Tuning an antibody Fv against a Terasakiella polyketide cyclase

The chemical problem at this site was how to grip a mostly polar surface. Acidic and basic side chains lay among histidines, isoleucines and prolines, spread over helix, strand and loop. An antibody has to pay for stripping water from such a surface by supplying well-placed polar partners and a close fit.

Target sequence: MYVNSKSLTVNVSAEKLFNFLSTPENLPKWAINYCHSIQKDGDVYRIHGPMGESYFHIKADAQSGVIDMYGGSSKDTLHPFPSRVVTLPDGSAHLTMTCVMMEDLSEDDIKKLEQSFAEEFDMLRQQVTA

Starting Fv: VH: QVQLQESGPGLVAPSQSLSITCTVSGFSLTDYQVNWVRQPPGKGLEWLGMILSGDVTTYNSALKSRLSISKDNSKSQVFLKMNSLHTDDTARYYCARQEGTYLDYWGQGTTLTVSS VL: DIVLTQSPASLSASVGETVTITCRASGNVRNALAWYQQKQGKSPQLLVYYADKLEDGVPSRFSGSGSGTQYSLKINSLQPDDFGSYYCQHDFRLIFTFGGGTKLEIK

Computed backbone of the complex, before any changes:
Amino acid sequence: MYVNSKSLTVNVSAEKLFNFLSTPENLPKWAINYCHSIQKDGDVYRIHGPMGESYFHIKADAQSGVIDMYGGSSKDTLHPFPSRVVTLPDGSAHLTMTCVMMEDLSEDDIKKLEQSFAEEFDMLRQQVTA
Amino acid sequence: QVQLQESGPGLVAPSQSLSITCTVSGFSLTDYQVNWVRQPPGKGLEWLGMILSGDVTTYNSALKSRLSISKDNSKSQVFLKMNSLHTDDTARYYCARQEGTYLDYWGQGTTLTVSS
Amino acid sequence: DIVLTQSPASLSASVGETVTITCRASGNVRNALAWYQQKQGKSPQLLVYYADKLEDGVPSRFSGSGSGTQYSLKINSLQPDDFGSYYCQHDFRLIFTFGGGTKLEIK
């Protein structure tokens, strides 16, 4: 089992970051190593990415800043990817996001995965500060 | 059957604005994205922008300041607007349905001529 | 934005020949590459999607291949109906880009 928590601070309002992240159709703009395209498929979204087709949906609560993303290869078996956006004392936004994978990952796979997350967080910063 | 049909003004003067309508049938705009693509006479295809089923839009970065894409789901219509026209905007304008990362159905296109 | 460079820009060939058209991307577009055919005076038509998957109704003499930054469209045993223009296209961060096109002319 792999567990890793990542964070991002950006000089935008928490509302702006939350609204961007909680909009499923923005996923291809920042999660570039996961999602190339996204389209609605009933109560969830169908995505196409580097690993082929999968399903995705979001449960978000603006009051708490919680954004629970769900992904998986089957509509009926989606795994959570929890995150939260908060306002810092200086008015900037702070995101925490936790990745959990049940697979045993090699050191090389872990390194590739963490590089992928760093790239995607950089894309996210670019999107919300543009 | 899936169909897309463009309709526009045909001829427009420089500095004016373009409005083209894409009318679709055989699918719902709540389920599929639509793209706009143009082709100047004798030249290649140039992507202009897209509108997703949930109204997210993206545009060709070189043209973004002049473009606007919107839609009316109940009328099955997608709208392309372009401001500050130049003669270089003379082209055939297409709308096309997106599936995944590709465009599976295209309209016949409508020709816009920008001339005094 | 990702830039697509098609080659050759034009190509003359005879019926029965096999031709290959290439599309090089400025960055990795893994599987998000499509090929279109445009006959004179007509709208583009999808041939290949996800790099190597053939659209329904497209003859099996067409095939797509490639990965990463290098992609190809191969046309075996050219028929008279195959002459026209060919374009590659990709999707990156909801931005579409077309290649410059390849005009395939009868020799």
């Amino acid at each position: 089992m792999y567990v890793n928590s990542k964070s991002l601070t950006v000089n935008v309002s928490a509302e702006k970051l939350f609204n961007f992240l909680s909009t499923p159709e923005n996923l291809p703009k920042w999660a570039i190593n996961y999602c190339h395209s996204i389209q609605k498929d009933g109560d969830v979204y169908r995505i196409h990415g580097p690993m082929g087709e999968s399903y995705f949906h979001i449960k978000a609560d603006a009051q708490s800043g919680v954004i629970d993303m769900y992904g998986g290869s089957s509509k009926d078996t989606l795994h959570p990817f929890p995150s939260r956006v908060v306002t810092l004392p200086d008015g900037s936004a702070h995101l925490t996001m936790t990745c959990v994978m049940m697979e045993d990952l090699s050191e090389d796979d872990i390194k590739k995965l963490e590089q992928s997350f760093a790239e995607e967080f950089d894309m996210l910063r670019q999107q919300v500060t543009a | 059957q899936v169909q897309l049909q463009e309709s526009g003004p045909g001829l427009v003067a420089p500095s004016q604005s373009l409005s083209i309508t894409c009318t679709v049938s055989g699918f719902s705009l709540t389920d599929y994205q639509v793209n706009w693509v143009r082709q100047p006479p004798g030249k290649g295809l140039e992507w202009l922008g897209m509108i997703l089923s949930g109204d997210v839009t993206t545009y060709n970065s070189a043209l973004k300041s002049r473009l606007s894409i919107s839609k009316d789901n109940s009328k099955s219509q997608v709208f392309l607007k372009m401001n500050s026209l130049h003669t270089d905007d003379t082209a055939r304008y297409y709308c096309a349905r997106q599936e995944g990362t590709y465009l599976d159905y295209w309209g016949q296109g409508t020709t816009l001529t920008v001339s005094s | 934005d990702i830039v697509l460079t098609q080659s050759p820009a034009s190509l003359s060939a005879s019926v029965g020949e096999t031709v290959t058209i290439t599309c090089r991307a400025s960055g990795n577009v893994r599987n998000a590459l499509a090929w279109y055919q445009q006959k004179q005076g007509k709208s583009p038509q999808l041939l290949v999607y996800y790099a190597d998957k053939l659209e329904d109704g497209v003859p099996s003499r067409f095939s797509g291949s490639g990965s990463g930054t290098q992609y190809s469209l191969k046309i075996n045993s050219l028929q008279p109906d195959d002459f026209g223009s060919y374009y590659c296209q990709h999707d990156f961060r909801l931005i579409f880009t077309f290649g410059g096109g390849t005009k395939l002319e009868i020799k």

All structures and binding changes described here came from computation, and none was measured at the bench. HC and LC denote the antibody's heavy and light chains, and residues without either label belong to the target. Numbering runs sequentially along each chain rather than following an antibody scheme.

In the starting model, HC CDR-H2 gathered around Glu25, while HC Gln33 hydrogen-bonded to the Ile38 backbone. CDR-H3 lay against the strand running from His36 to Gln39 and formed a salt bridge with Arg46. LC CDR-L3 covered Pro28, Lys29 and Ile32. This design was the first lead.

1. Against the target, leucine in place of HC Gly100 together with asparagine in place of LC Asp91 made for a better predicted binder. The glycine, in CDR-H3, had offered only backbone hydrogen bonds to Ser37 and Gln39. Leucine kept the bond to Gln39 and packed against Ser37, Ile38, Arg46, Ile47, His48 and Glu53. LC residue 91, in CDR-L3, only grazed His36 and Ser37 in either form. Nearby, LC Tyr50 gained a hydrogen bond to Glu53, and HC Thr101 moved from His36 to His48. The new hydrophobic packing is a plausible explanation, but the substitutions came together and could not be credited separately. Both went into the current lead.

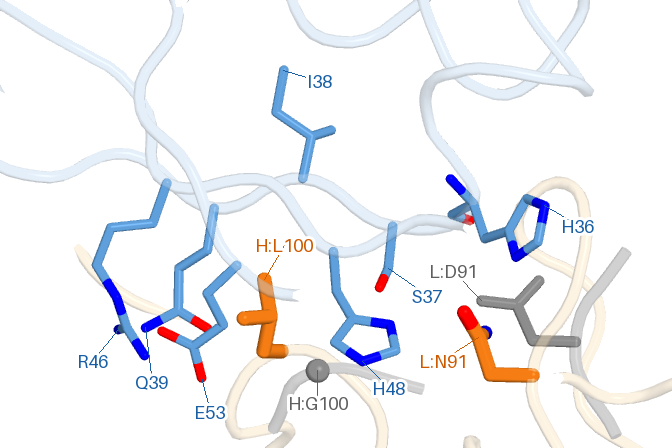
HC Leu100 and LC Asn91 replace glycine and aspartate near His36, Ser37, Gln39 and His48, with old side chains in gray, new ones in orange and target residues in blue. Here and below, any dashes link polar atoms that lie close in one sampled model; the text counts only contacts that most of the models share.

2. The predicted outcome of threonine in place of HC Gly54, paired with aspartate in place of HC Glu99, was a large loss of binding. In CDR-H2, threonine traded the glycine's backbone hydrogen bond to Glu25 for a side-chain bond and some packing. In CDR-H3, the shorter aspartate kept the Arg46 salt bridge but lost the hydrogen bond to Gln39. HC Val56 also came off Glu25. Either substitution could have been responsible, and neither was kept.

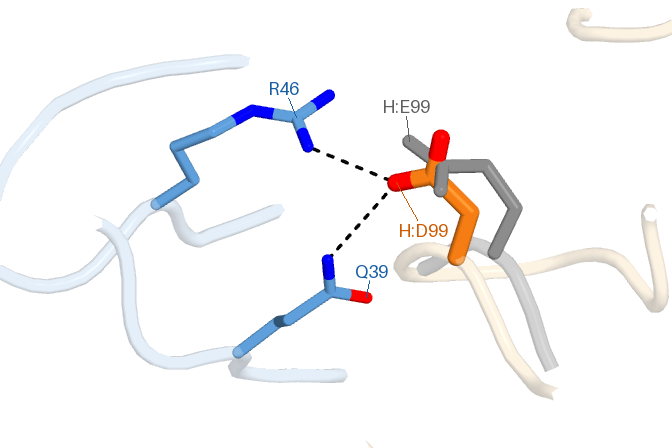
Aspartate replaces HC Glu99 beside Gln39 and Arg46.

3. With leucine in place of LC Arg93, predicted affinity stood far below that of the current lead. This CDR-L3 arginine had hydrogen-bonded to the Lys29 backbone and lain against Ile32 and Met123. Leucine touched only Lys29. A branched, purely nonpolar side chain apparently made a poor fit at this partly polar spot, and arginine stayed.

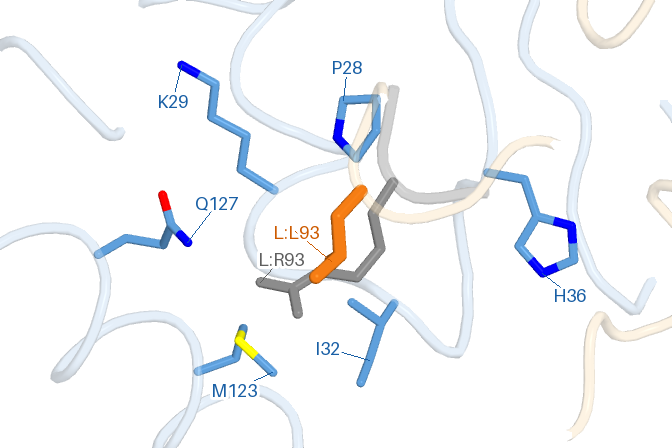
Leucine replaces LC Arg93 near Lys29, Ile32 and Met123.

4. The binder carrying lysine in place of LC Arg93 roughly matched the current lead in predicted binding. Lysine retained the Ile32 contact while giving up Met123 and the hydrogen bond to Lys29. Those two interactions therefore seemed dispensable, and their loss alone could not explain the leucine result. With nothing gained, the lead kept arginine.

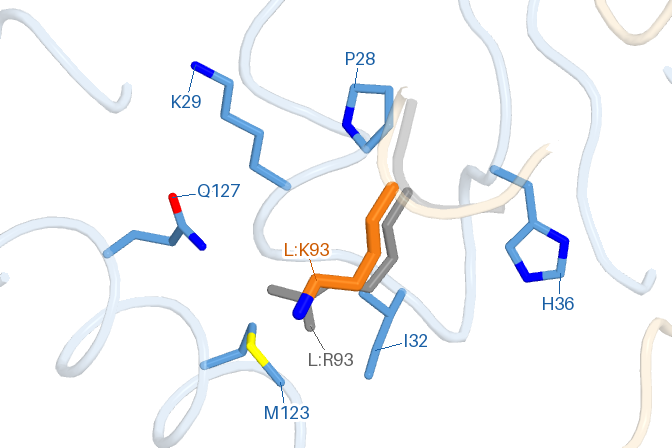
Lysine replaces LC Arg93 near Lys29, Ile32 and Met123.

5. In the next round, valine in place of HC Gly54 made for a far worse predicted binder. Valine packed on Glu25 but lost the backbone hydrogen bond to it. As in round 2, HC Val56 left Glu25, HC Gln33 left Gln39 and HC Leu100 left Ser37. The repeated pattern suggests that a beta-branched residue here disturbed how the heavy chain sat, perhaps because the loop needed glycine's small size or backbone freedom. Glycine was retained.

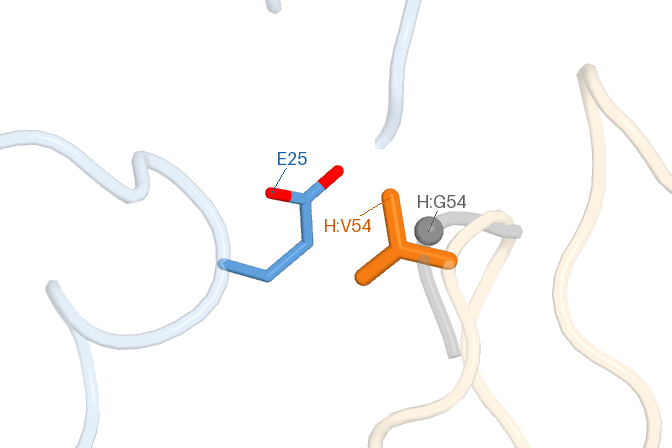
Valine replaces HC Gly54 next to Glu25.

6. For engagement of the target, the computed outcome of asparagine in place of HC Gln33 was an improvement. Both amides at this CDR-H1 position hydrogen-bonded to the Ile38 backbone, but the shorter one no longer packed on Gln39. The contacts alone did not explain the gain, although making the same bond with a less flexible side chain may cost less entropy. Asparagine joined the current lead.

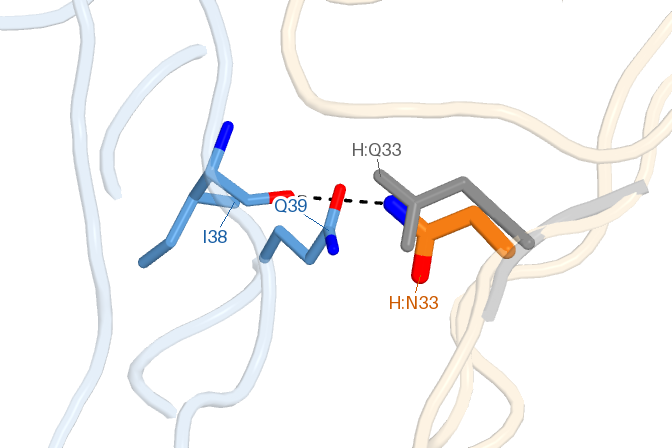
Asparagine replaces HC Gln33 beside Ile38 and Gln39.

7. After alanine went in place of HC Leu100, modelled affinity fell far below that of the current lead. The packing on Ile38, Arg46, Ile47, His48 and Glu53 vanished, as did the bond to Gln39, leaving a backbone hydrogen bond to His36. The whole Fv shifted, and HC Thr101 and LC Arg30 lost their contacts with His48 and Pro50. A methyl group was probably too small to anchor CDR-H3 on these strands, so leucine stayed.

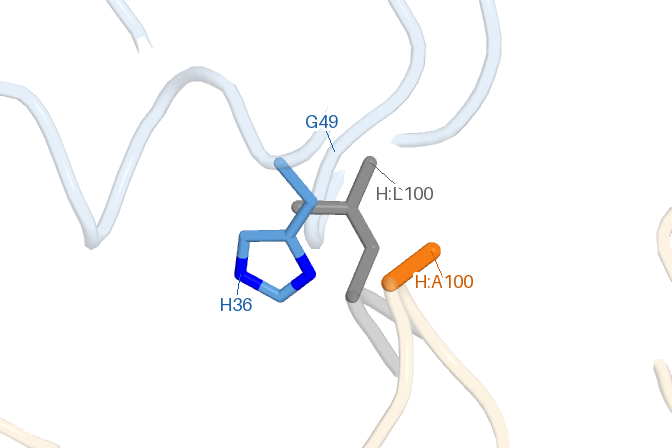
Alanine replaces HC Leu100 near His36 and Gly49, with the old binder laid onto the new pose.

8. The Fv with threonine in place of HC Ser53 was predicted to underperform the current lead. Both residues bonded to Glu25 through backbone and side chain, so the contacts offered no explanation. The extra methyl may have been awkward in this part of CDR-H2. Serine was kept.

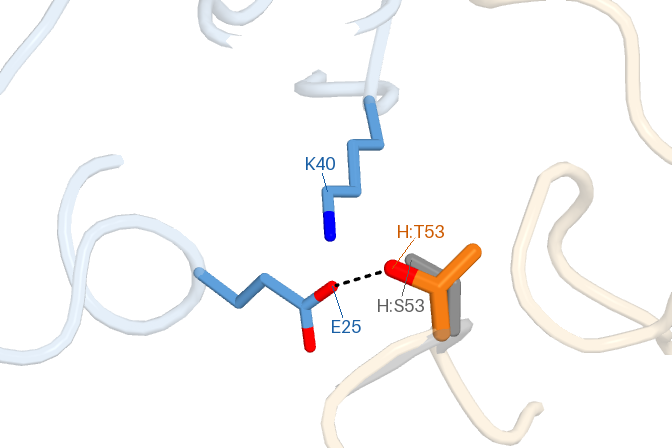
Threonine replaces HC Ser53 near Glu25 and Lys40.

9. Putting tyrosine in place of HC Leu100 gave a much worse binder in the prediction. Tyrosine packed on His48 and Glu53 and hydrogen-bonded to Glu53, but it lost Ile38, Arg46 and Ile47, and its backbone bond moved from Gln39 to Ser37. New bonds from HC Asp31 to Gln39 and from HC Ser53 to Lys40 did not compensate. Taken with alanine, this suggests that the spot suited a medium-sized aliphatic group better than either a stub or a long, flat ring. Leucine remained.

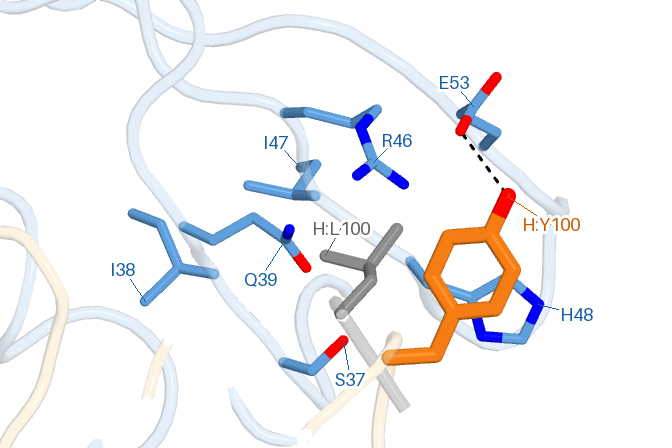
Tyrosine replaces HC Leu100 among Ser37, Ile38, Arg46, Ile47, His48 and Glu53.

10. The expected result of valine in place of HC Leu52 was a large loss of binding. Valine still packed on Glu25, but neighbouring HC Ser53 lost its backbone bond to that residue and HC Leu100 came away from Ile38. Leucine may thus have helped position both CDR-H2 and CDR-H3, and it was retained.

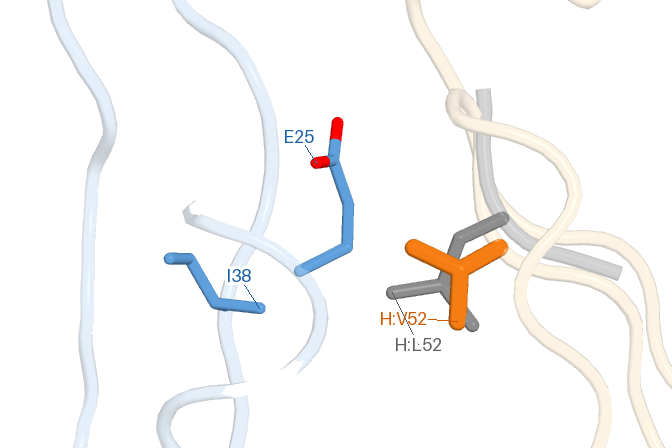
Valine replaces HC Leu52 near Glu25 and Ile38.

11. With tyrosine in place of LC Arg30, computed affinity stood above that of the current lead. In CDR-L1, arginine had touched only Pro50, whereas tyrosine packed on both Pro50 and His36. Aromatic rings sit well against proline and histidine, which probably accounts for the gain. LC Asn91 also picked up a hydrogen bond to Ser37, while LC Leu94 lost a backbone bond to His36. Tyrosine was carried forward.

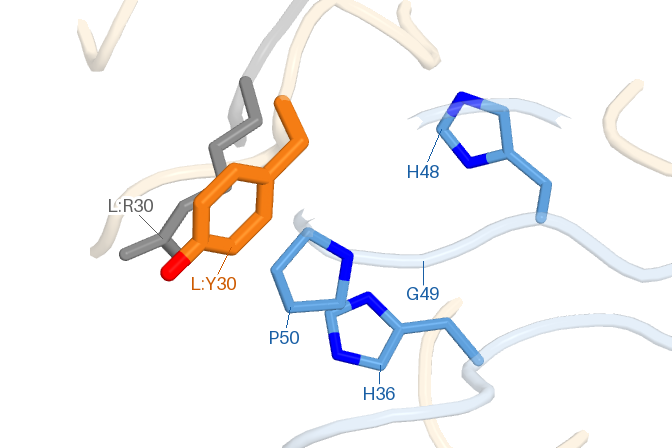
Tyrosine replaces LC Arg30 near His36 and Pro50.

12. The variant carrying phenylalanine in place of LC Tyr30 about matched the current lead in modelled binding. The ring still contacted His36 and Pro50, implying that the hydroxyl contributed little. HC Glu99 lost its hydrogen bond to Gln39 at no evident cost. The lead kept tyrosine.

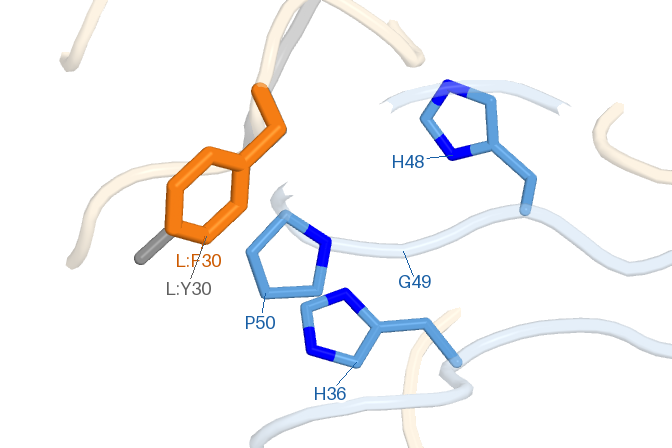
Phenylalanine replaces LC Tyr30 near His36 and Pro50.

13. Against the target, lysine in place of both HC Val56 and LC Tyr30 made for a far weaker predicted binder. The valine had packed on Glu25, but HC Lys56 merely brushed Thr23, Glu25, Asn26 and Lys29, forming no salt bridge. LC Lys30 held Pro50 and lost His36. HC Ser53 also lost its backbone bond to Glu25, and HC Leu100 slipped off Ser37 and Ile38. The cost could not be divided between the two lysines, and both were dropped.

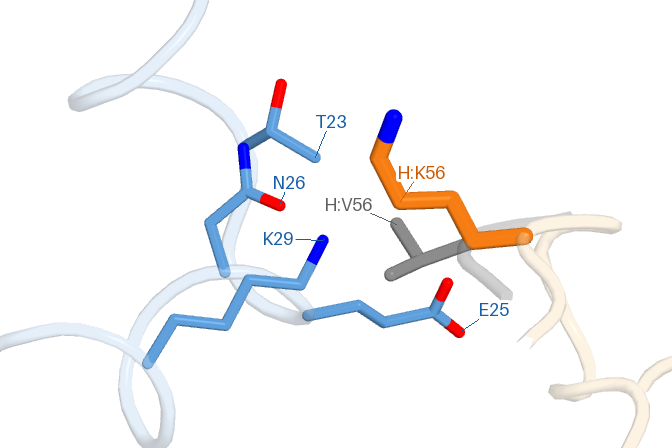
Lysine replaces HC Val56 near Thr23, Glu25, Asn26 and Lys29.

14. The outcome of tyrosine in place of LC Phe92 was essentially no change in predicted binding. This CDR-L3 ring stayed on His36 and gave up Ile32. The site seemed to tolerate the added hydroxyl without benefiting from it, and phenylalanine stayed.

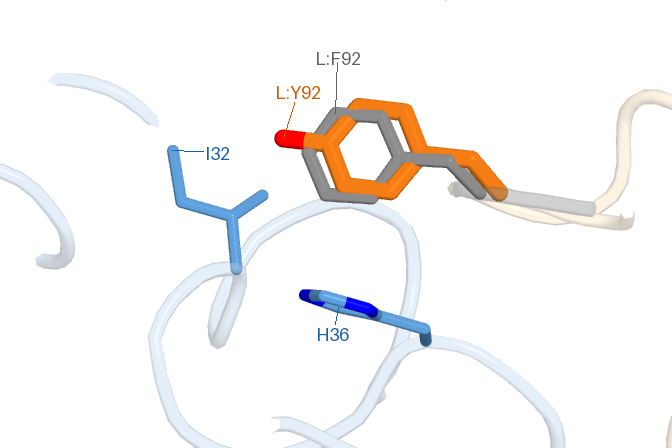
Tyrosine replaces LC Phe92 beside Ile32 and His36.

15. With threonine in place of LC Arg93, expected affinity stood about level with that of the current lead. Threonine kept only the Ile32 contact, losing Met123 and the hydrogen bonds to the Lys29 and His36 backbones. Neither length nor positive charge therefore appeared essential. Lysine and threonine both carried a polar group and touched Ile32, while leucine did neither, though threonine was tried on a later lead. Arginine was retained.

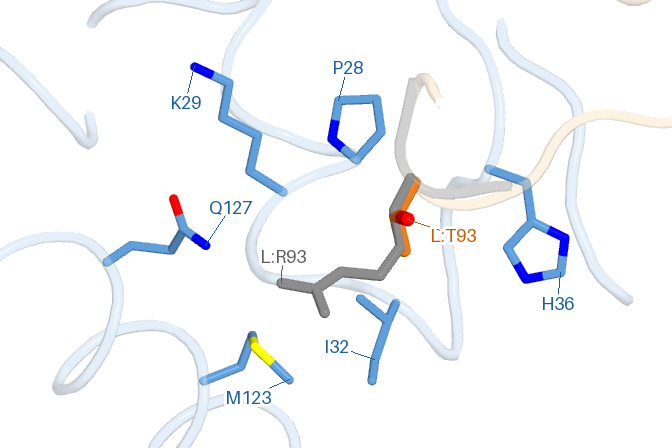
Threonine replaces LC Arg93 near Lys29, Ile32, His36 and Met123.

The best design overall was the lead from round 11, carrying HC Asn33, HC Leu100, LC Tyr30 and LC Asn91. It was predicted to bind far better than the starting Fv, and its interface was modelled with confidence.

Final Fv: VH: QVQLQESGPGLVAPSQSLSITCTVSGFSLTDYNVNWVRQPPGKGLEWLGMILSGDVTTYNSALKSRLSISKDNSKSQVFLKMNSLHTDDTARYYCARQELTYLDYWGQGTTLTVSS VL: DIVLTQSPASLSASVGETVTITCRASGNVYNALAWYQQKQGKSPQLLVYYADKLEDGVPSRFSGSGSGTQYSLKINSLQPDDFGSYYCQHNFRLIFTFGGGTKLEIK

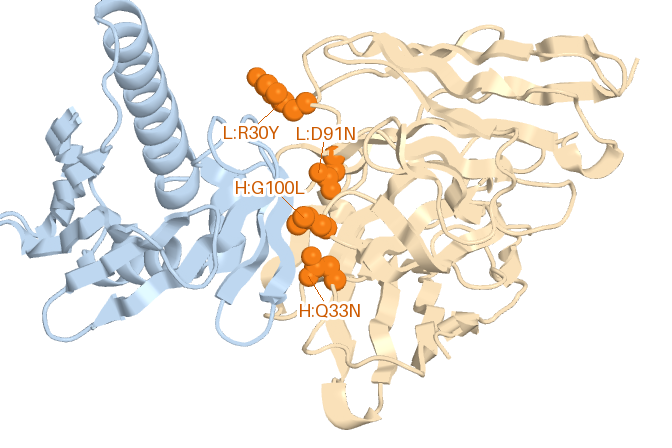
The whole final complex has the target in pale blue, the binder in pale orange and the side chains that differ from the start as orange spheres.

For this target, the predictions favored a medium-sized aliphatic anchor at HC 100, with leucine fitting against Ile38, Arg46, Ile47 and His48 where alanine and tyrosine fared much worse. They favored a short amide at HC 33 for the Ile38 backbone and an aromatic ring at LC 30 against His36 and Pro50. Around Glu25 they preferred HC Leu52, Ser53 and Gly54 as they were, since every beta-branched replacement there came with weaker predicted binding. HC Val56 on Glu25, HC Glu99 on Arg46 and LC Asn91 on Ser37 also belonged to the interface, but were never varied alone. CDR-L3 allowed more freedom, accepting phenylalanine or tyrosine at LC 92 and arginine, lysine or threonine at LC 93, where leucine was the residue to avoid. Even on this polar surface, the models favored a close fit over simply adding hydrogen bonds.